Our target is MraZ, a bacterial transcriptional regulator, here from Chloroflexota. The site is a largely helical surface with adjoining loops and strands, where leucines, methionines and aromatic rings lie among charged side chains.

Here is the target: MFVGRTEHVLDSKGRLTIPSRYRTALAPGGMVTRGMGDYLIVLPLSEWQGLAERLQDKPMLTDLAIGELRRWLYAEAADVELDTQGRFILPPDLRAFASITDSVTVAGVGTHLELWAPTLWQDRRAHLMQDNEMTSLFRALSI

And here is our starting design, a two-helix minibinder of 63 residues: SSSEKEKRREELRREIYAVAIKIAMFIDDVERNNGGKYTPEQAKFLEELVKILDDLVKELDAV

In silico complex, binder last:
Amino acid sequence: MFVGRTEHVLDSKGRLTIPSRYRTALAPGGMVTRGMGDYLIVLPLSEWQGLAERLQDKPMLTDLAIGELRRWLYAEAADVELDTQGRFILPPDLRAFASITDSVTVAGVGTHLELWAPTLWQDRRAHLMQDNEMTSLFRALSI
Amino acid sequence: SSSEKEKRREELRREIYAVAIKIAMFIDDVERNNGGKYTPEQAKFLEELVKILDDLVKELDAV
């Protein structure tokens, strides 16, 4: 279970130190990929495998949709392999996507982590506190 | 211009990721909580998301 929020600094090699409370879940491995906005998501290997399995053979998905889901799930993702100090390299193209330079907000969101540029996290948090549209959208989606 | 096309393509890629992830997370949620049974409302919503994604991909191809 991923909960809470912390701030971290990437080292000179672009490595992110994962908070110790998440290291057991990520020790077998994980995947990092693009999020629904200007942020990244980190899925433990078990969550990534379960998601991939549940997307199989869905008759409501068109060939175009399957292609994009596979691109997102496989081609656009990178392995999360923690070193002995609980760090992994955050690839430059993913950092650019999320506008991450030297600092990262790490947010636990239940089944996975989100990685944010801190200024973008603060901006999203302010909008969520004032914006009923996002709340209504999530209720409509039953998530 | 070439730079404007590149900006538009990047914007479309971000929208495509947002919709694809929403589709994936929606399917994942239904499969975990409802035994893979979609209500008519859930099925319609998923179909609408898939159409949006398809339209975005076609738009990207046309840029």

All the structures and effects we discuss come from computation, and none from experiment. Each variant is made from the current lead, the best design so far, and compared with it. Swaps always refer to the binder.

## Variant 1: Leu53→Phe

We begin on helix 2, where Leu53 rests against the target's Ala65 and Glu68. With phenylalanine there, predicted binding is reduced. The ring reaches target Glu68, Leu69 and Trp72, but the binder shifts, and helix 1 trades several contacts for others. That rearrangement may cost more than the ring gains.

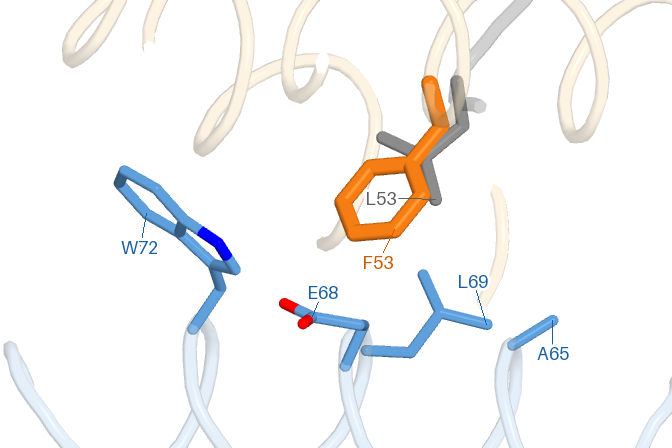
Leu53→Phe, with the old side chain in gray, the new one in orange, and target Ala65, Glu68, Leu69 and Trp72 in blue. Here and below, any dashes link polar atoms that lie close in one sampled model; a bond that most other predictions lack is treated as absent in the text.

## Variant 2: Ala24→Leu

On helix 1, Ala24 touches the target's Leu55. Leucine is computed to be highly unfavorable, and the binder can no longer be placed reliably. A plausible reading is that there is room for a methyl group here and little more.

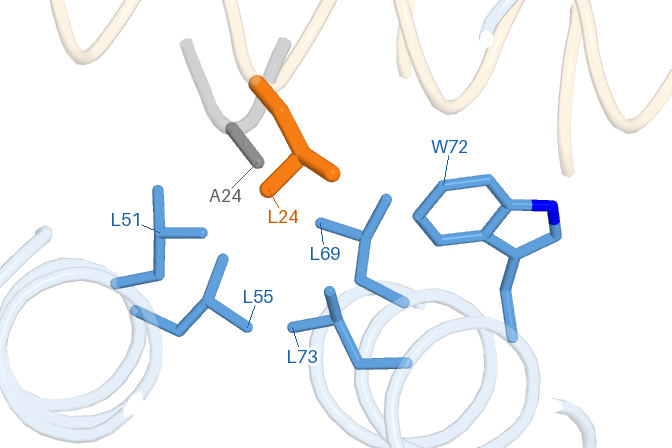
Ala24→Leu among target Leu51, Leu55, Leu69, Trp72 and Leu73.

## Variant 3: Leu46→Ala

Leu46, on helix 2, lies against Met60 in a target loop. When it becomes alanine, the modelled interaction gets much weaker, with no dependable binding arrangement. Alanine is probably too short to preserve that hydrophobic contact.

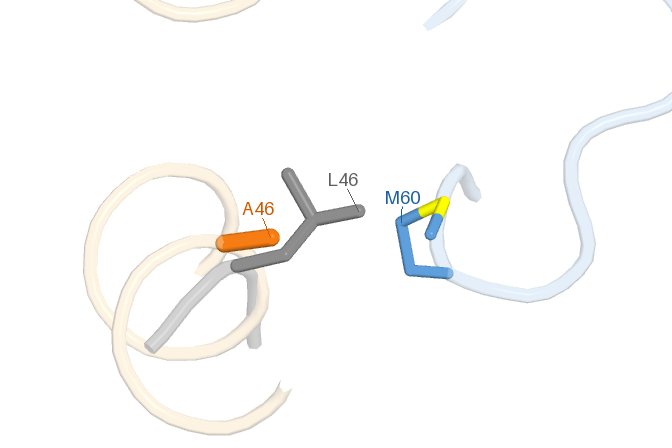
Leu46→Ala beside target Met60.

## Variant 4: Asp28→Met

Asp28, on helix 1, touches the target's Leu51 and forms a salt bridge with its Arg54. Predicted binding is sharply reduced by methionine. The new side chain meets target Glu47 instead, and farther along the helix the binder loses contacts with target Phe97. Removing a polar partner for the arginine likely contributes.

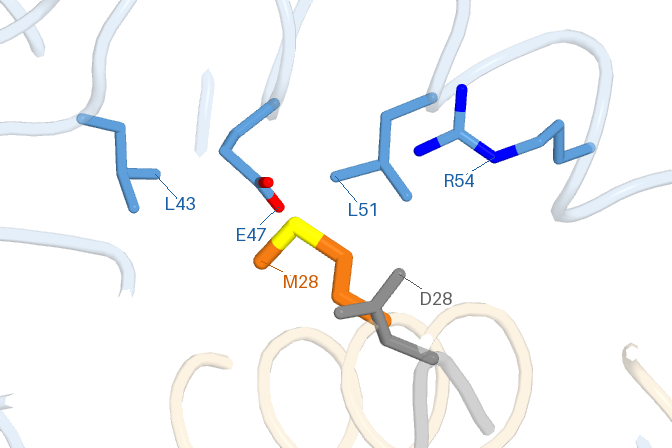
Asp28→Met with target Leu43, Glu47, Leu51 and Arg54.

## Variant 5: Arg14→Gln + Asp29→Gln + Glu47→Gln

Arg14, on helix 1, pairs with the target's Asp38, lies against its Phe97 and hydrogen-bonds to that residue's backbone. The binder's Asp29 and Glu47 have no lasting target partners. Together, the swaps make the modelled interaction weaker. Gln14 only grazes target Arg34 and Phe97. The lost arginine interactions are the natural suspect, though we cannot separate the three changes.

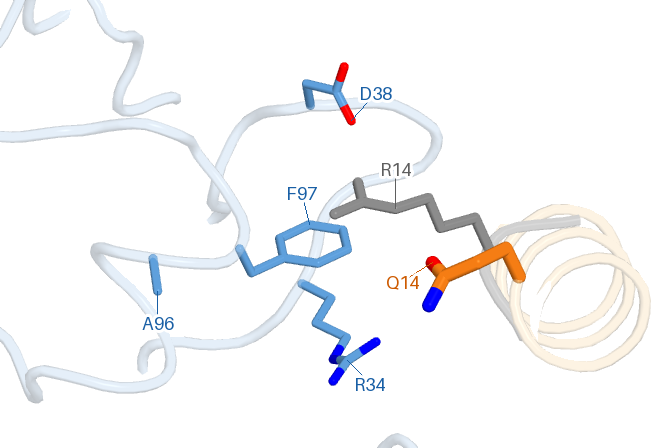
Arg14→Gln near target Arg34, Asp38, Ala96 and Phe97.

## Variant 6: Lys5→Arg + Arg13→Lys + Asp54→Glu

On helix 1, Lys5 makes no consistent target contact, while Arg13 forms a salt bridge with target Glu68, close to the like-charged target Arg71. On helix 2, Asp54 hydrogen-bonds to target Thr62 and touches target Leu64.

Predicted binding is essentially unchanged, so the starting design remains the current lead. Lys13 now leans on target Trp72, and Glu54 keeps the hydrogen bond. Every charge is conserved, and the contacts gained and lost may simply balance.

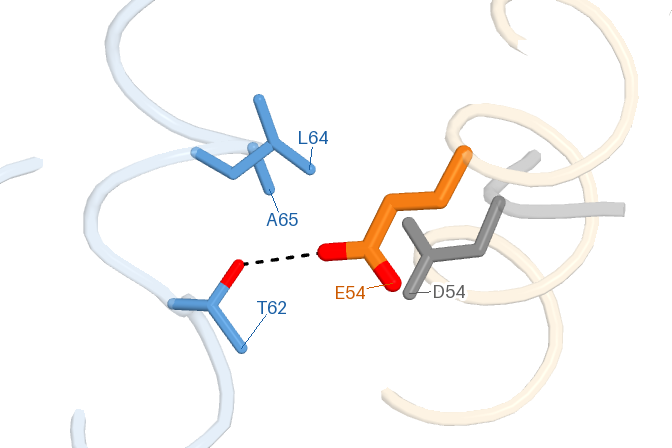
Asp54→Glu alongside target Thr62, Leu64 and Ala65.

## Variant 7: Phe26→Asn

Phe26 sits on helix 1 without any persistent contact to the target. Asparagine is computed to be very unfavorable, leaving the binder's position uncertain. The interface contacts do not explain this. Perhaps the ring supports the binder's own fold, and asparagine is also a poor helix former.

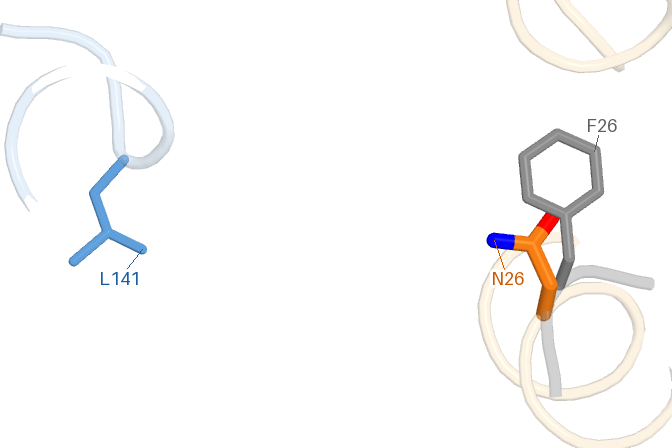
Phe26→Asn, shown with target Leu141.

## Variant 8: Ile23→Phe

One turn back along helix 1, Ile23 meets the target's Leu69. The modelled interaction gets far weaker with phenylalanine, and no convincing complex emerges. Both residues are hydrophobic, so shape is the likely problem: a broad, rigid ring may not fit where the branched chain does.

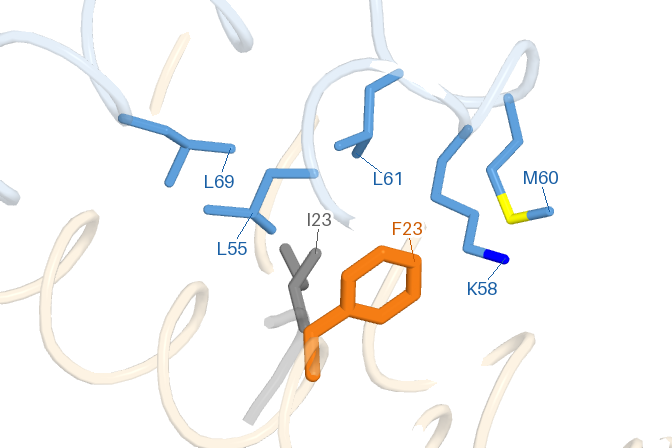
Ile23→Phe amid target Leu55, Lys58, Met60, Leu61 and Leu69.

## Variant 9: Ile21→Leu + Val57→Leu + Lys58→Leu

Ile21, on helix 1, contacts the target's Gly35, Met36 and Trp72. On the binder's second helix, Val57 touches target Glu68 and Lys58 touches target Leu64. With leucine at all three, predicted binding is reduced.

The old partners remain, while Leu21 adds target Ile41 and Leu57 adds target Leu64, so the contacts offer no clear cause. Touching more of the target need not mean fitting it better.

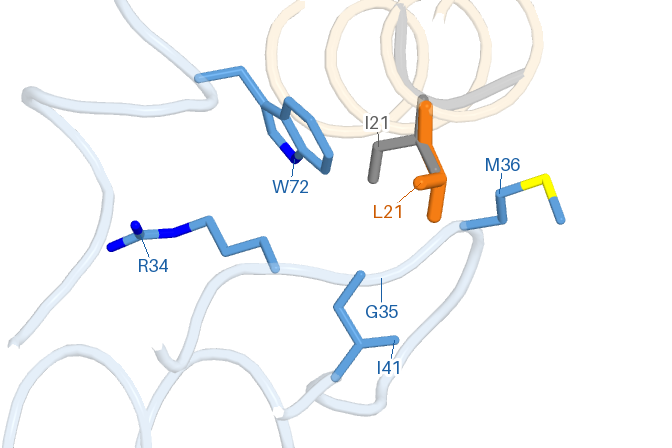
Ile21→Leu with target Gly35, Met36, Ile41 and Trp72.

## Variant 10: Glu31→Asp + Leu53→Phe + Asp54→Met

Glu31, on helix 1, lies against the target's Arg54 and forms a salt bridge with its Lys58. On helix 2, Leu53 touches target Ala65 and Glu68, and Asp54 touches target Leu64 and hydrogen-bonds to target Thr62. Predicted binding is improved, and all three swaps go forward in the current lead.

The binder shifts. Asp31 forms salt bridges with both target Arg54 and Lys58, Phe53 reaches target Glu68, Leu69 and Trp72, and Met54 stretches over target Leu64, Ala65 and Glu68. Remember that Leu53→Phe alone is computed to be unfavorable. Its companions may help accommodate the shift, but no single swap can take the credit.

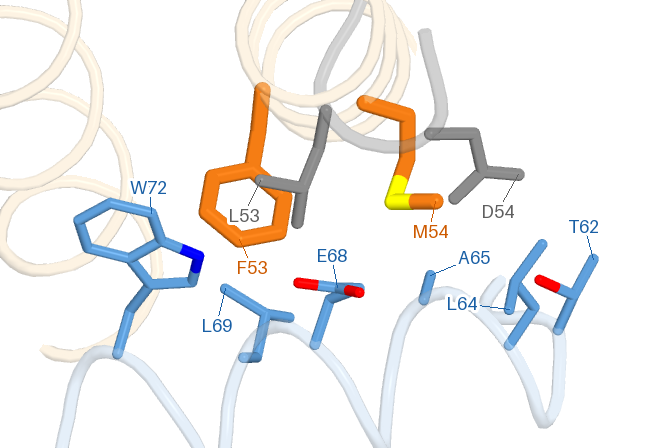
Asp54→Met + Leu53→Phe facing target Thr62, Leu64, Ala65, Glu68, Leu69 and Trp72.

## Variant 11: Tyr17→His

In our new lead, Tyr17 on helix 1 nestles among the target's Arg34, Trp72, Glu76 and Phe97. Histidine makes the modelled interaction weaker. It hydrogen-bonds to the backbones of target Arg34 and Trp72 but no longer reaches Phe97, and several contacts near the target's C-terminus disappear. The new hydrogen bonds apparently do not make up for the larger ring's coverage.

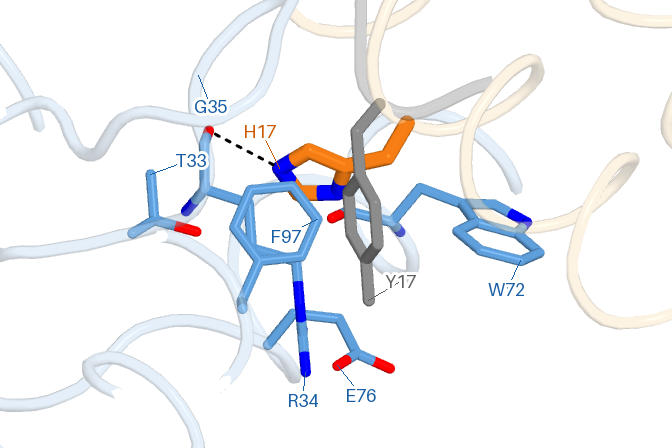
Tyr17→His surrounded by target Arg34, Trp72, Glu76 and Phe97.

## Variant 12: Ile16→Phe

Next door on helix 1, Ile16 rests on the target's Trp72. With phenylalanine, predicted binding is greatly reduced. The ring still meets that tryptophan, but binder Arg13 loses it, and binder Glu15 parts from target Met134. Although other contacts form, the extra bulk may disturb how the helix is seated.

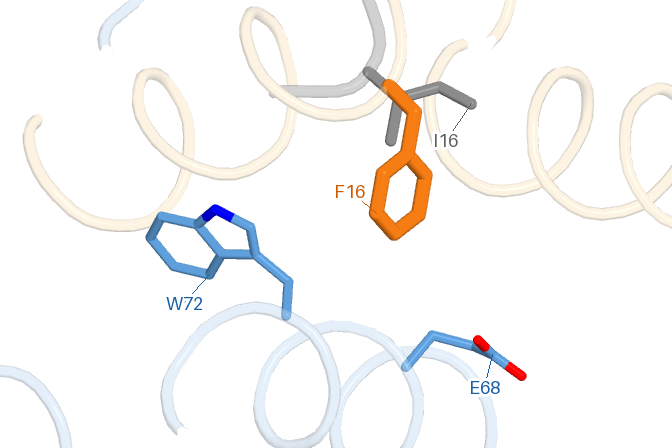
Ile16→Phe next to target Glu68 and Trp72.

## Variant 13: Asp28→Asn

Back to Asp28 on helix 1, which in the current lead pairs with the target's Arg54 but also sits near its negatively charged Glu47. Asparagine is computed to be favorable, and this variant becomes the current lead.

Asn28 hydrogen-bonds to target Arg54 and to the backbone of target Glu47. The neutral amide probably relieves repulsion while preserving a polar connection. Methionine, tried in the starting design, also removes the charge but cannot offer comparable hydrogen bonds.

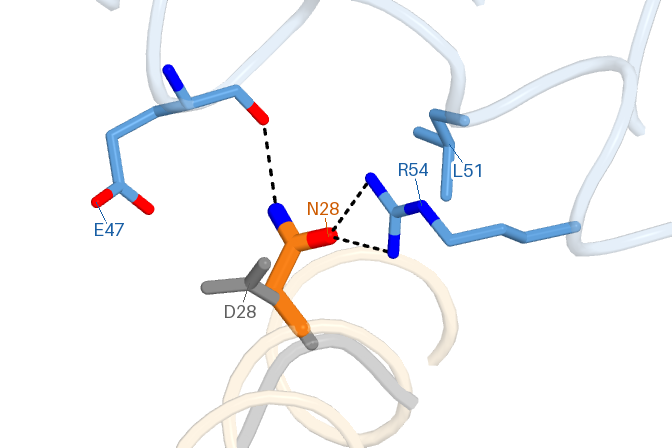
Asp28→Asn with target Glu47, Leu51 and Arg54.

## Variant 14: Ala20→Glu + Ala24→Leu + Glu47→Asp

Ala20 and Ala24, a turn apart on helix 1, both touch the target's Leu73. The binder's own Glu47, on helix 2, touches target Met60. The modelled interaction gets much weaker, and there is no trustworthy placement to inspect. Ala24→Leu, already very unfavorable alone, could account for this, and Glu20 may also push a charge into hydrophobic surroundings.

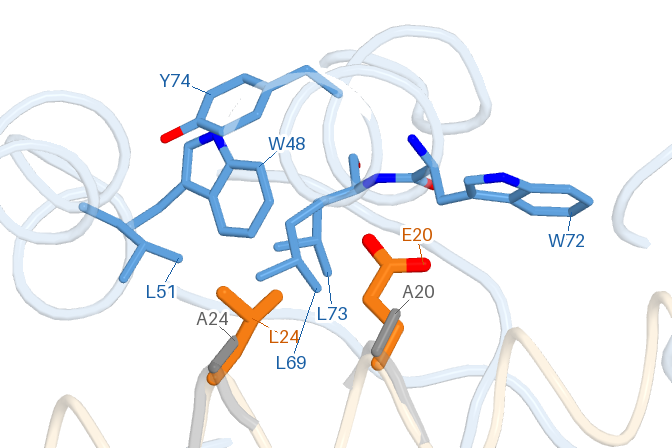
Ala20→Glu + Ala24→Leu laid onto the earlier design's pose, with target Trp48, Leu51, Leu69, Trp72, Leu73 and Tyr74.

## Variant 15: Phe53→Val

Phe53, on helix 2, spans the target's Glu68, Leu69 and Trp72. Valine is computed to be strongly unfavorable. It merely brushes target Leu69, and binder Phe45 and Val57 lose their contacts with target Leu141 and Trp72, respectively. Valine seems to lack the reach that phenylalanine provides here and leucine provides in the starting design.

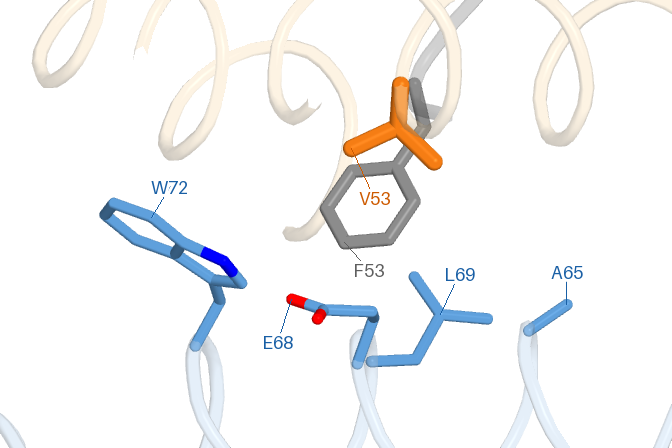
Phe53→Val opposite target Ala65, Glu68, Leu69 and Trp72.

## Variant 16: Met25→Tyr + Ile27→Glu + Phe53→Leu

On helix 1, Met25 contacts the target's His112 and Ile27 its Leu51, while Phe53 on helix 2 covers target Glu68, Leu69 and Trp72. Predicted binding is severely reduced, and the binder has no well-defined position. A charge beside the target's leucine, extra bulk at position 25 and the lost ring at position 53 could each contribute.

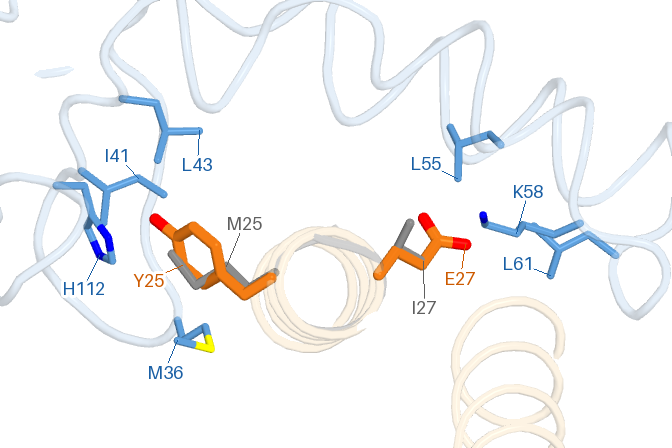
Ile27→Glu + Met25→Tyr laid onto the earlier design's pose, with target Met36, Ile41, Leu43, Leu55, Lys58, Leu61 and His112.

## What this target wants

The best design is variant 13, carrying Asp28→Asn + Glu31→Asp + Leu53→Phe + Asp54→Met. Its predicted binding is greatly improved over the start, and its interface is modelled with confidence.

Here is its sequence: SSSEKEKRREELRREIYAVAIKIAMFINDVDRNNGGKYTPEQAKFLEELVKIFMDLVKELDAV

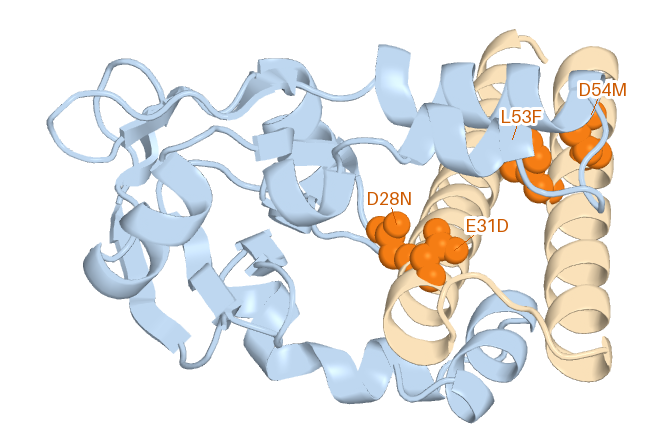
The whole final complex, with the target in pale blue, the binder in pale orange, and side chains that differ from the start as orange spheres.

The predictions favor a closely fitted hydrophobic face on helix 1. That means isoleucine at binder positions 16 and 23, against target Trp72 and Leu69, tyrosine at 17 reaching target Phe97, and a small residue at 24, and probably 20, against target Leu73. On helix 2, they favor Leu46 against target Met60, and Phe53 with Met54 along the target helix from Leu64 to Trp72, a pair whose benefit appears in combination with Asp31.

Around that core, the predictions favor matched polar groups: a neutral amide at binder position 28 between target Glu47 and Arg54, an acid at 31 facing target Arg54 and Lys58, and probably arginine at 14 for target Asp38.

They argue against adding bulk at binder positions 16, 23 or 24, trimming 46 or 53 to a short side chain, and, less certainly, putting charges at 20 or 27. They also favor keeping the binder's Phe26, a reminder that a residue can matter without steadily touching the target.